The starting design was an antibody Fv against the cytoplasmic chaperone TorD from Sphingomonas, possibly a single domain of that protein. Residues are numbered sequentially along each chain.

Target: MEQLSPTDALREAISRVGSQSAMGRLVGVTQAAVWGWLKLNKPLPAEHVLLVERETGIPKEVLRPDIYPDDSATPRASLEPAR

Starting Fv: VH: QVQLQQSGAELVKPGASVKLSCKASGYTFTIYDMYWVKQRPGQGLEWIGEIDPSDGSTNFNEKFKSKATLTVDKSSSTAYMQLSSLTSEDSAVYYCTRTDSPGYWGQGTLVTVSA VL: DIQMTQSPASLSVSVGETVTITCRASENIENYLAWYQQKQGKSPQLLVYAASELEDGVPSRFSGSGSGTQYSLKINSLQSEDFGSYYCQHYKTLPFTFGGGTKLEIK

Predicted complex (target, then binder):
């Protein structure tokens, strides 16, 4: 998880929910809006982070580390198994 | 390159139905929603609805829910819109489109409803 | 439904002038707004998305701005190829709705 950029975390979240359209339905925007986030290489918008964490299991600290910093002294990702 | 090729112009009588096609090429058909838009002469643009080609799910502008039926054929990368119970209000150019750069739009299909 | 109110409905201007077209949404659309150009006899073409992002290949004389419920398209130093109709559209939630359009004509 610590190896994912916020944009890659968004792509993983979309994959877990199934599609850009499915993400749009989950967070209450259109597929076109989700496409726009990806086209601009943006992270998941802040207002959707807690919902997407709950529905996908991707930690808020990975989705938006600029808003939810991980202040752990020993990062879990230092032992990251390749998946 | 991405192309959306629409079927040819239609001249139809009131009360009939018409089925318009939009053949996609140059990209993976199932990745993006296909939208349909209506433009009457001298008037603006109206969004009719969309279809997700991966599973056939649709969303409609309430104004068009009973007028339009959207389907896809994944094997031919073709989207279809059927317009039913045609009236003169349905005379328009109809576009298919998807939401990416540079906003790929079909060339439009003119439907003329005339007695 | 979110209503889009676009003004002006038409403009008659000369090459080299600067124009501004505005759109007002009936509720906050959070910058989920696009601008399209439509030349006579052609399909619409995307100019701007996300309120202010230029689509690839669009000349830098075009710019979008705004937030919340108020948005603008500005065309600096108008060129002869810029005449046609312009539409805003929100894409925050369904249904999509378009502004009524602005016809830009040569004076």
């Amino acid at each position: 998880m610590e190896q994912l950029s916020p944009t890659d975390a968004l792509r993983e979240a979309i994959s877990r929910v199934g599609s850009q359209s499915a993400m749009g339905r989950l967070v209450g925007v259109t597929q076109a809006a989700v496409w726009g986030w990806l086209k601009l290489n943006k992270p998941l918008p802040a207002e959707h982070v807690l919902l997407v964490e709950r529905e996908t299991g991707i930690p808020k600290e990975v989705l938006r580390p600029d808003i939810y910093p991980d202040d752990s002294a020993t990062p879990r990702a230092s032992l990251e198994p390749a998946r | 390159q991405v192309q959306l090729q629409q079927s040819g112009a239609e001249l139809v009588k009131p009360g009939a139905s018409v089925k318009l096609s939009c053949k996609a090429s140059g990209y993976t058909f199932t990745i993006y929603d296909m939208y349909w838009v209506k433009q009457r002469p001298g008037q603006g643009l109206e969004w009719i609805g969309e279809i997700d080609p991966s599973d056939g799910s649709t969303n409609f502008n309430e104004k068009f829910k009973s007028k339009a039926t959207l389907t896809v054929d994944k094997s031919s990368s073709t989207a279809y819109m059927q317009l039913s119970s045609l009236t003169s209000e349905d005379s328009a150019v109809y576009y298919c489109t998807r939401t990416d750069s540079p906003g790929y739009w079909g060339q439009g299909t003119l439907v003329t409803v005339s007695a | 439904d979110i209503q889009m109110t676009q003004s002006p409905a038409s403009l008659s201007v000369s090459v080299g002038e600067t124009v501004t077209i505005t759109c007002r949404a009936s509720e906050n659309i959070e910058n989920y707004l696009a601008w399209y150009q439509q030349k006579q006899g052609k399909s619409p073409q995307l100019l701007v998305y996300a309120a202010s992002e230029l689509e690839d290949g669009v000349p830098s004389r075009f710019s979008g701005s705004g937030s919340g419920t108020q948005y603008s398209l500005k065309i600096n130093s108008l060129q002869s190829e810029d005449f046609g109709s312009y539409y805003c559209q929100h894409y925050k939630t369904l249904p999509f709705t378009f502004g009524g359009g602005t016809k830009l004509e040569i004076k």

No affinity was measured for these designs; structures and outcomes alike are computed predictions. The light chain initially supplied most contacts, covering target Thr30, Ala32, Ala33, Trp37, Lys39 and Leu40. Heavy-chain Asp33 hydrogen-bonded to target Ser21, and CDR-H3 lay along target Ala32, Trp35 and Lys39. This design served as the first lead.

The first candidate carried light-chain p.Tyr49Val + p.Tyr91Met + p.Leu94Arg. Tyr49 had rested on target Lys39 and Leu40, Tyr91 on Thr30, Ala32 and Ala33, and Leu94 on Thr30. It ranked worse. No reliable binding mode emerged, perhaps because two aromatic surfaces were removed together.

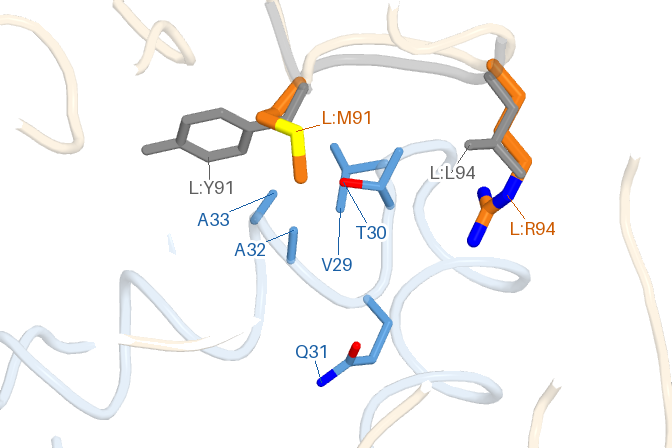
Light-chain p.Tyr91Met + p.Leu94Arg overlaid on the earlier pose near target Thr30, Ala32 and Ala33, with old side chains gray, new ones orange and target residues blue. Only one of the repeated predictions is pictured each time, with dashes for its possible hydrogen bonds; the text follows the consensus of the predictions, so the two can differ.

Heavy-chain p.Asp33Gly and light-chain p.Tyr32Asn replaced, respectively, the hydrogen-bond partner of target Ser21 and a ring against target Ala33 and Trp37. The pair was inferior by the score. Its placement was uncertain, and the smaller residues may have offered too little surface.

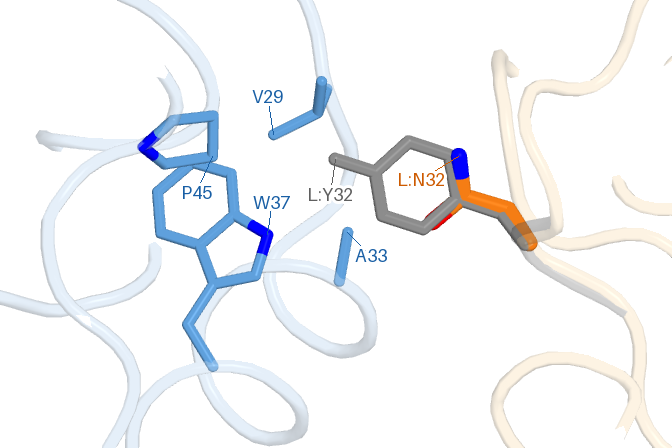
Light-chain p.Tyr32Asn overlaid on the earlier pose near target Ala33 and Trp37.

Heavy-chain p.Asp100Ala was combined with light-chain p.Phe96Tyr; the aspartate had lain against target Trp35 and the phenylalanine against Thr30. This candidate ranked far better and became the current lead. Ala100 only grazed target Ala32, while Tyr96 covered both Thr30 and Ala32. Heavy-chain Pro102 reached target Trp35, and light-chain Asp56 formed a salt bridge with Lys39. Removing a carboxylate from a largely nonpolar patch plausibly helped, although neither swap was tested alone.

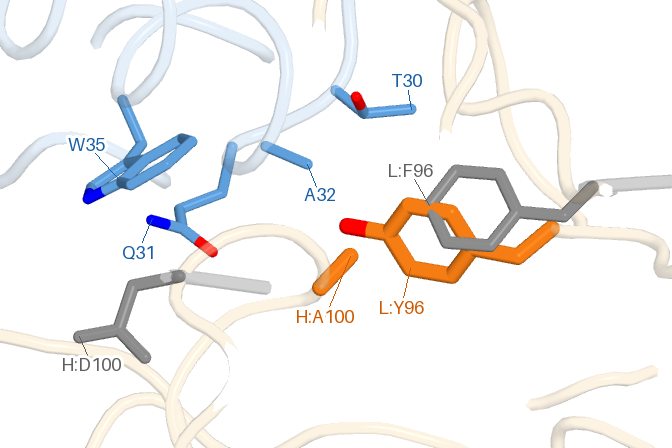
Light-chain p.Phe96Tyr and heavy-chain p.Asp100Ala with target Thr30, Ala32 and Trp35.

Next came heavy-chain p.Ser57Thr + p.Thr99Lys with light-chain p.Tyr49Leu. Ser57 had brushed target Arg25, Thr99 had met Gln31, and Tyr49 had spanned Trp35, Lys39 and Leu40. The result was far inferior by the score, with no dependable pose. A long, charged residue at 99 or the missing ring could have been responsible.

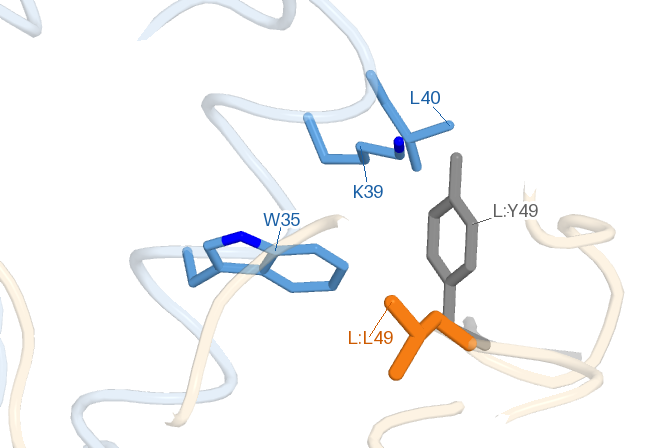
Light-chain p.Tyr49Leu overlaid on the earlier pose near target Trp35, Lys39 and Leu40.

Heavy-chain p.Asp33Glu + p.Ser101Ile and light-chain p.Tyr91Gln altered residues touching target Ser21 and Gln31, Trp35, and the Thr30–Ala33 stretch, respectively. The candidate ranked much worse. The complex could not be modelled convincingly, leaving the cause unresolved.

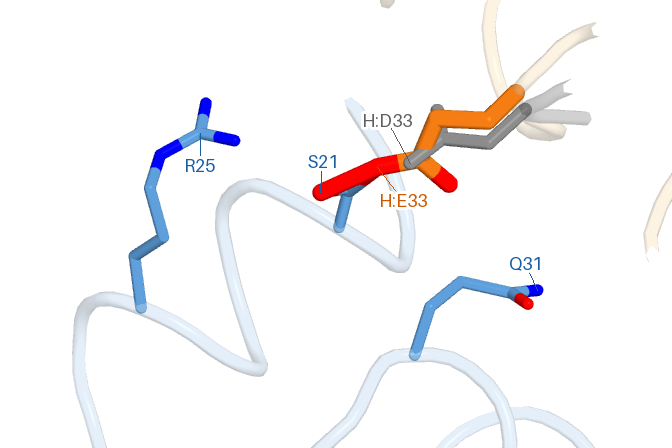
Heavy-chain p.Asp33Glu with target Ser21, Arg25 and Gln31.

Heavy-chain p.Asp33Ser + p.Ser101Tyr revisited two of those positions, which faced target Ser21, Gln31 and Trp35. They were joined by light-chain p.Glu30Asp, where the glutamate had sat near the like charge of target Glu47. This combination was superior by the score and became the current lead. Ser33 kept the bond to target Ser21, Tyr101 lay on Trp35 and bonded to the Gly36 backbone, and Asp30 made no steady contact. Heavy-chain Ile31 gained a backbone bond to target Gln20 and heavy-chain Tyr35 bonded to Gln31, while light-chain Tyr32 lost its bond to Trp37. Aromatic packing and reduced repulsion may both have contributed.

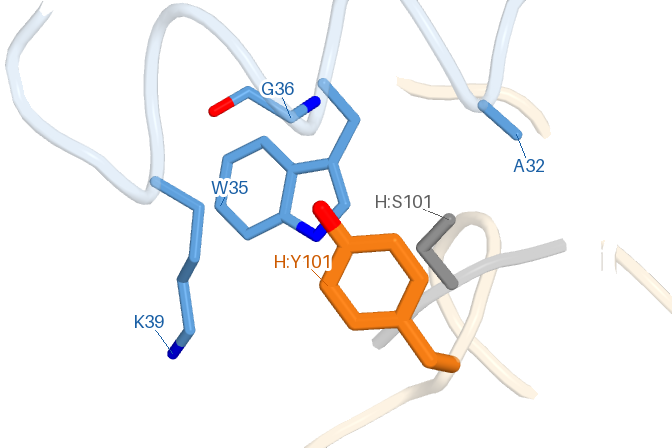
Heavy-chain p.Ser101Tyr with target Ala32, Trp35, Gly36 and Lys39.

In heavy-chain p.Met34Ile + p.Ser57Ile + p.Thr99Ser, the methionine had no regular target contact, Ser57 had bonded to target Arg25, and Thr99 had bonded to Gln31 while touching Trp35. The candidate ranked worse. Ile57 leaned on target Arg25, but Ser99 only skimmed Gln31 and Ala32, and heavy-chain Ser33 and Tyr35 also released Gln31. Poorer engagement of that glutamine was a likely cost.

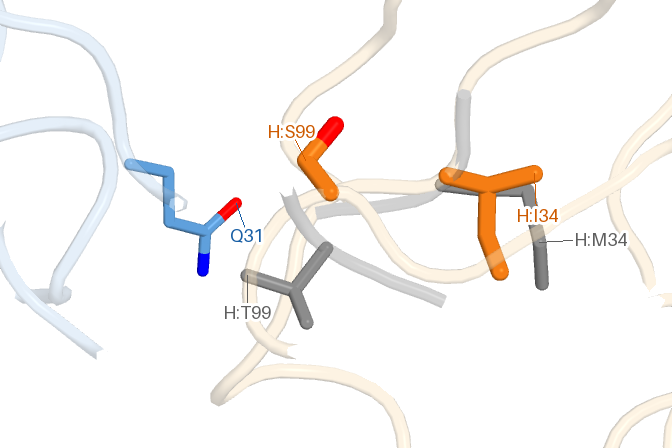
Heavy-chain p.Thr99Ser + p.Met34Ile near target Gln31, with the earlier binder overlaid on the new pose.

Heavy-chain p.Ser57Ile + p.Thr99Ser was then tested by itself, again replacing the partners of target Arg25 and Gln31. It ranked far worse than the current lead. The same Gln31 contacts faded. Heavy-chain Ile34 had apparently softened the previous loss, though it had no steady target contact to explain this.

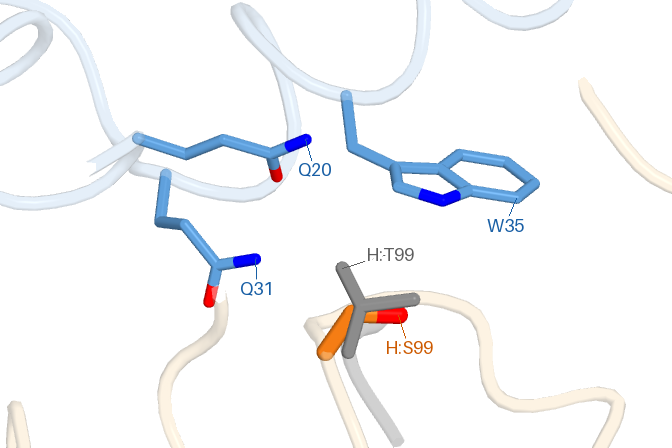
Heavy-chain p.Thr99Ser with target Gln20, Gln31 and Trp35.

Heavy-chain p.Ser54Gln + p.Thr99Leu exchanged two hydroxyl residues that had bonded to target Ser19 and Gln31. By the score, this was markedly inferior. Gln54 scarcely reached target Gly18 and Ser19, Leu99 lost steady contact, and heavy-chain Ile31 lost its bond to Gln20. The larger side chains probably fitted these polar sites poorly.

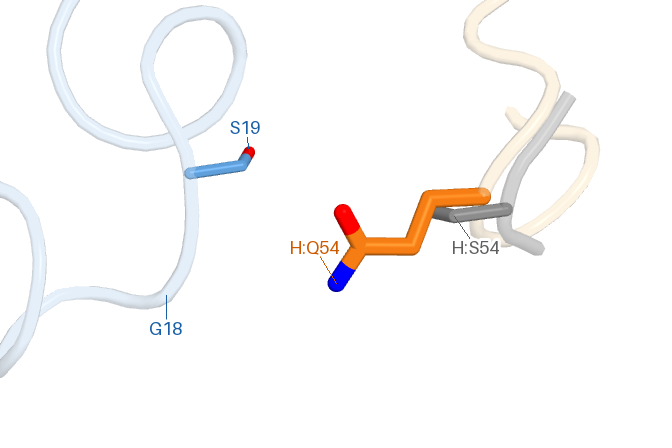
Heavy-chain p.Ser54Gln near target Gly18 and Ser19, with the earlier binder overlaid on the new pose.

Heavy-chain p.Arg98Asp + p.Ala100Glu put acids in place of an arginine that grazed target Trp35 and an alanine seated on Ala32. The ranking was much worse. Asp98 made no lasting contact, whereas Glu100 packed against target Trp35 and bonded to it through its backbone. Added negative charge beside this nonpolar surface may have outweighed those contacts.

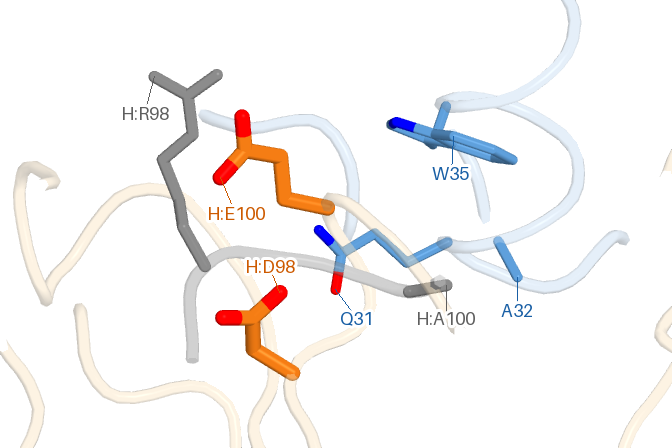
Heavy-chain p.Ala100Glu + p.Arg98Asp with target Gln31, Ala32 and Trp35.

Another candidate joined heavy-chain p.Asp52Asn + p.Thr99Leu to light-chain p.Tyr49Glu. Asp52 had bonded to target Ser19 and paired with Arg25, Thr99 had held Gln31, and Tyr49 had covered Lys39 and Leu40. It was far inferior by the score and gave no trustworthy pose. Asparagine cannot preserve a salt bridge, but any of the three swaps could have mattered.

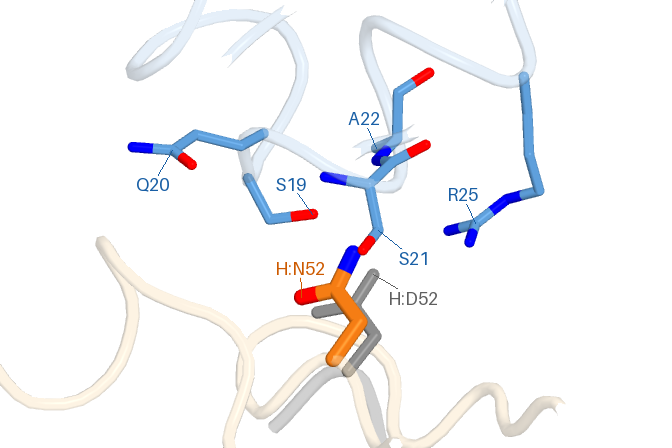
Heavy-chain p.Asp52Asn overlaid on the earlier pose near target Ser19, Ser21 and Arg25.

Heavy-chain p.Ser57Ile + p.Thr99Ser, at the sites bonding to target Arg25 and Gln31, returned with light-chain p.Tyr91Phe, whose tyrosine had rested on target Ala32. This candidate ranked better and was carried forward as the current lead. Ser99 now bonded to target Gln31 through both backbone and side chain, Ile57 lay against Arg25, and heavy-chain Tyr101 gained Ala32 but lost its Gly36 bond. Because the heavy-chain pair alone had ranked far worse, Phe91 made the difference in this background. It touched target Thr30 and Ala32 only lightly, so losing the hydroxyl may have acted indirectly, letting CDR-H3 settle differently.

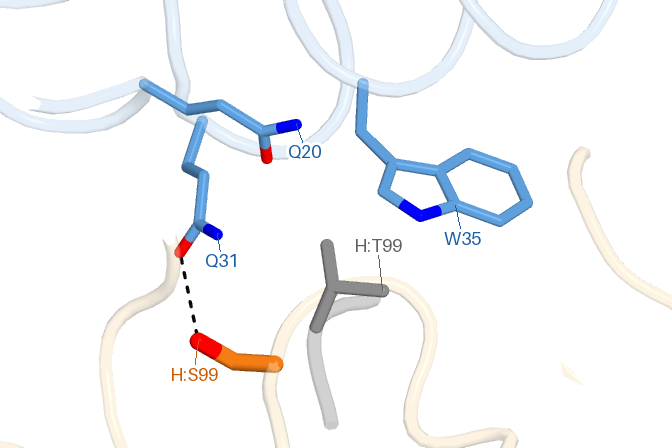
Heavy-chain p.Thr99Ser with target Gln20, Gln31 and Trp35.

Heavy-chain p.Met34Ile + p.Gly103Leu and light-chain p.Leu94Ala involved three residues without steady target contacts. The candidate ranked about level with the current lead, which was retained. The replacements also stayed clear of the target, consistent with the small effect.

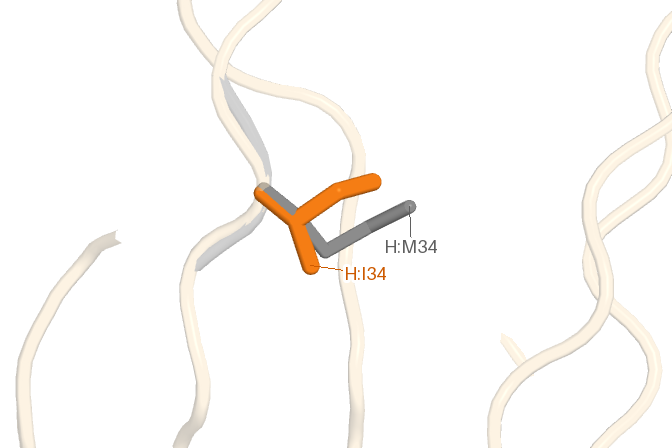
Heavy-chain p.Met34Ile, with no target residue near enough to be drawn.

Heavy-chain p.Ser54Asp + p.Ser99Arg changed one serine lying against target Gly18 and another bonded to Gln31. It proved far inferior by the score. Asp54 still met Gly18, but Arg99 found no steady partner, and heavy-chain Ala100 lost its backbone bond to target Trp35. Arginine was probably too large for this position.

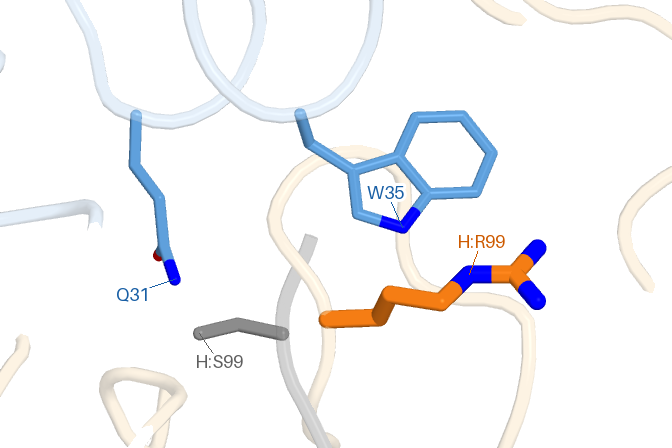
Heavy-chain p.Ser99Arg with target Gln31 and Trp35.

With heavy-chain p.Asp52Phe + p.Ser54Thr, the swaps fell on the partner of target Ser19 and Arg25 and on the serine beside Gly18. The candidate ranked far worse. No firm placement was obtained, plausibly because phenylalanine could supply neither the hydrogen bond nor the salt bridge.

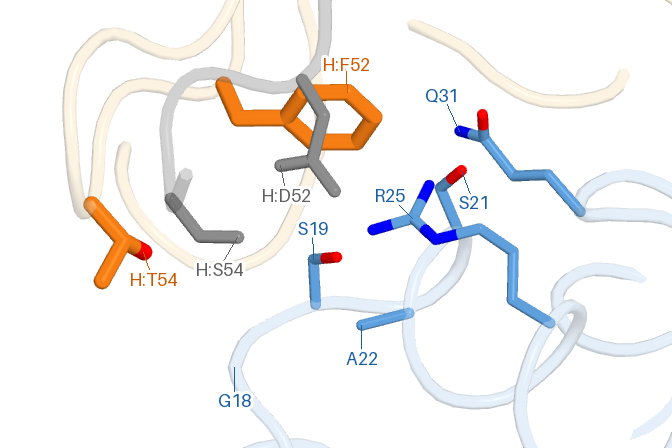
Heavy-chain p.Asp52Phe + p.Ser54Thr with target Gly18, Ser19 and Arg25.

Heavy-chain p.Ser33Asp + p.Ala100Asp restored two starting residues, alongside light-chain p.Ser52Asp. Ser33 had bonded to target Ser21, Ala100 had engaged Ala32 and Trp35, and Ser52 had lain outside the interface. The ranking fell far below that of the current lead. Asp33 kept its bond, Asp52 remained away from the target, and Asp100 added contacts, including a bond to the target Ala32 backbone. The contacts did not explain the decline; the cost of burying a carboxylate might.

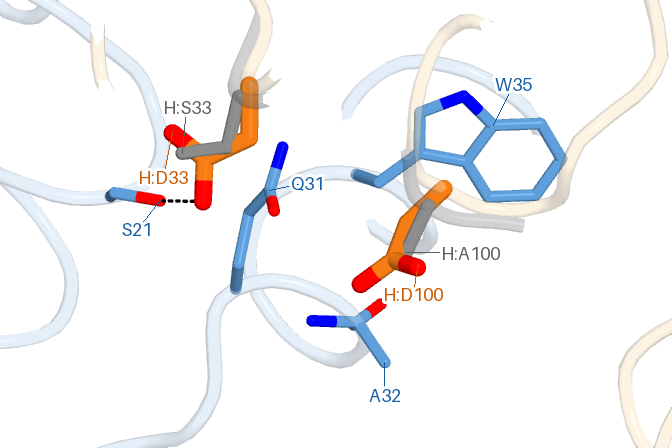
Heavy-chain p.Ala100Asp + p.Ser33Asp with target Ser21, Gln31, Ala32 and Trp35.

Heavy-chain p.Ala100Tyr was paired with light-chain p.Tyr32Phe. The alanine had touched target Ala32 and bonded to Trp35, and the tyrosine had covered Ala32 and Ala33. This candidate ranked worse. Tyr100 spread across target Gln31, Ala32 and Trp35 without the backbone bond, Phe32 kept only Ala32, and heavy-chain Ser33 released Ser21. The bulkier residue at 100 may have displaced neighbouring contacts.

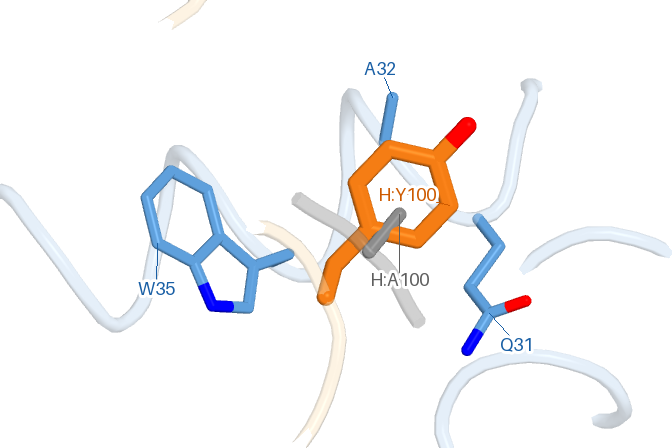
Heavy-chain p.Ala100Tyr with target Gln31, Ala32 and Trp35.

Heavy-chain p.Ser99Thr + p.Ala100Asp + p.Tyr101Ser reverted the CDR-H3 segment that held target Gln31, Ala32 and Trp35. It was far inferior by the score. Thr99 merely brushed Gln31, and Asp100 touched Trp35 without the backbone bond. Ser101 bonded to target Lys39, but this apparently could not offset the lost bonds and aromatic packing.

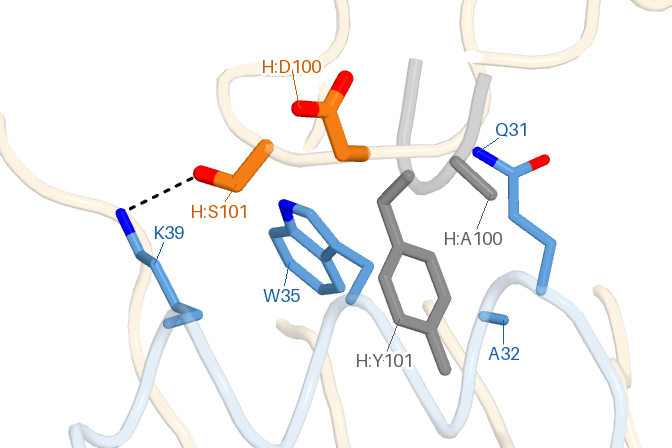
Heavy-chain p.Ala100Asp + p.Tyr101Ser with target Gln31, Ala32, Trp35 and Lys39.

The best design overall carried heavy-chain p.Asp33Ser + p.Ser57Ile + p.Thr99Ser + p.Asp100Ala + p.Ser101Tyr and light-chain p.Glu30Asp + p.Tyr91Phe + p.Phe96Tyr. It ranked far better than the starting design, and its interface was predicted with confidence.

Best design: VH: QVQLQQSGAELVKPGASVKLSCKASGYTFTIYSMYWVKQRPGQGLEWIGEIDPSDGITNFNEKFKSKATLTVDKSSSTAYMQLSSLTSEDSAVYYCTRSAYPGYWGQGTLVTVSA VL: DIQMTQSPASLSVSVGETVTITCRASENIDNYLAWYQQKQGKSPQLLVYAASELEDGVPSRFSGSGSGTQYSLKINSLQSEDFGSYYCQHFKTLPYTFGGGTKLEIK

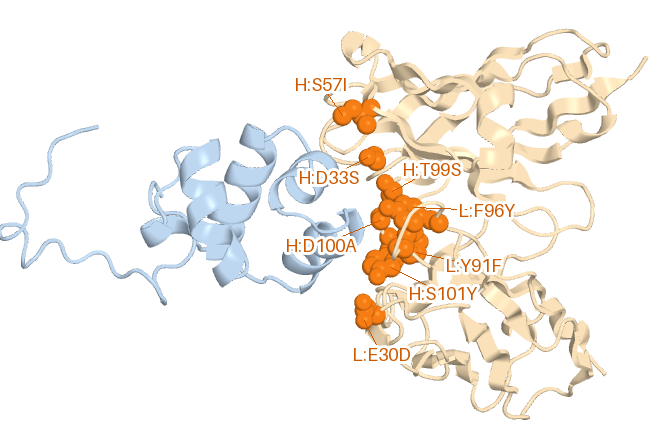
The whole final complex, with the target pale blue, the binder pale orange and side chains differing from the start as orange spheres.

The predictions favored a compact CDR-H3 against the target helix bearing Gln31, Ala32 and Trp35: a small hydroxyl residue at heavy-chain 99, alanine at 100 and tyrosine at 101. Serine at 99 ranked better only in company with light-chain Phe91. Around target Ser19 to Arg25, they favored the backbone bond from heavy-chain Ile31 to Gln20, heavy-chain Ser33 bonding to Ser21, and heavy-chain Asp52 and Asp55 pairing with Arg25, with Ile57 alongside. Light-chain aromatics completed the site, Tyr32 over target Ala32 and Ala33 and Tyr49 over Trp35 and Lys39, while light-chain Asp56 balanced the Lys39 charge.

The predictions disfavored large side chains at heavy-chain 99, acidic or bulky ones at 100, loss of the heavy-chain Asp52 charge, and nonaromatic replacements at light-chain 32, 49 and 91. These preferences were inferred from swaps made in combination, and additional contacts alone did not ensure better predicted binding.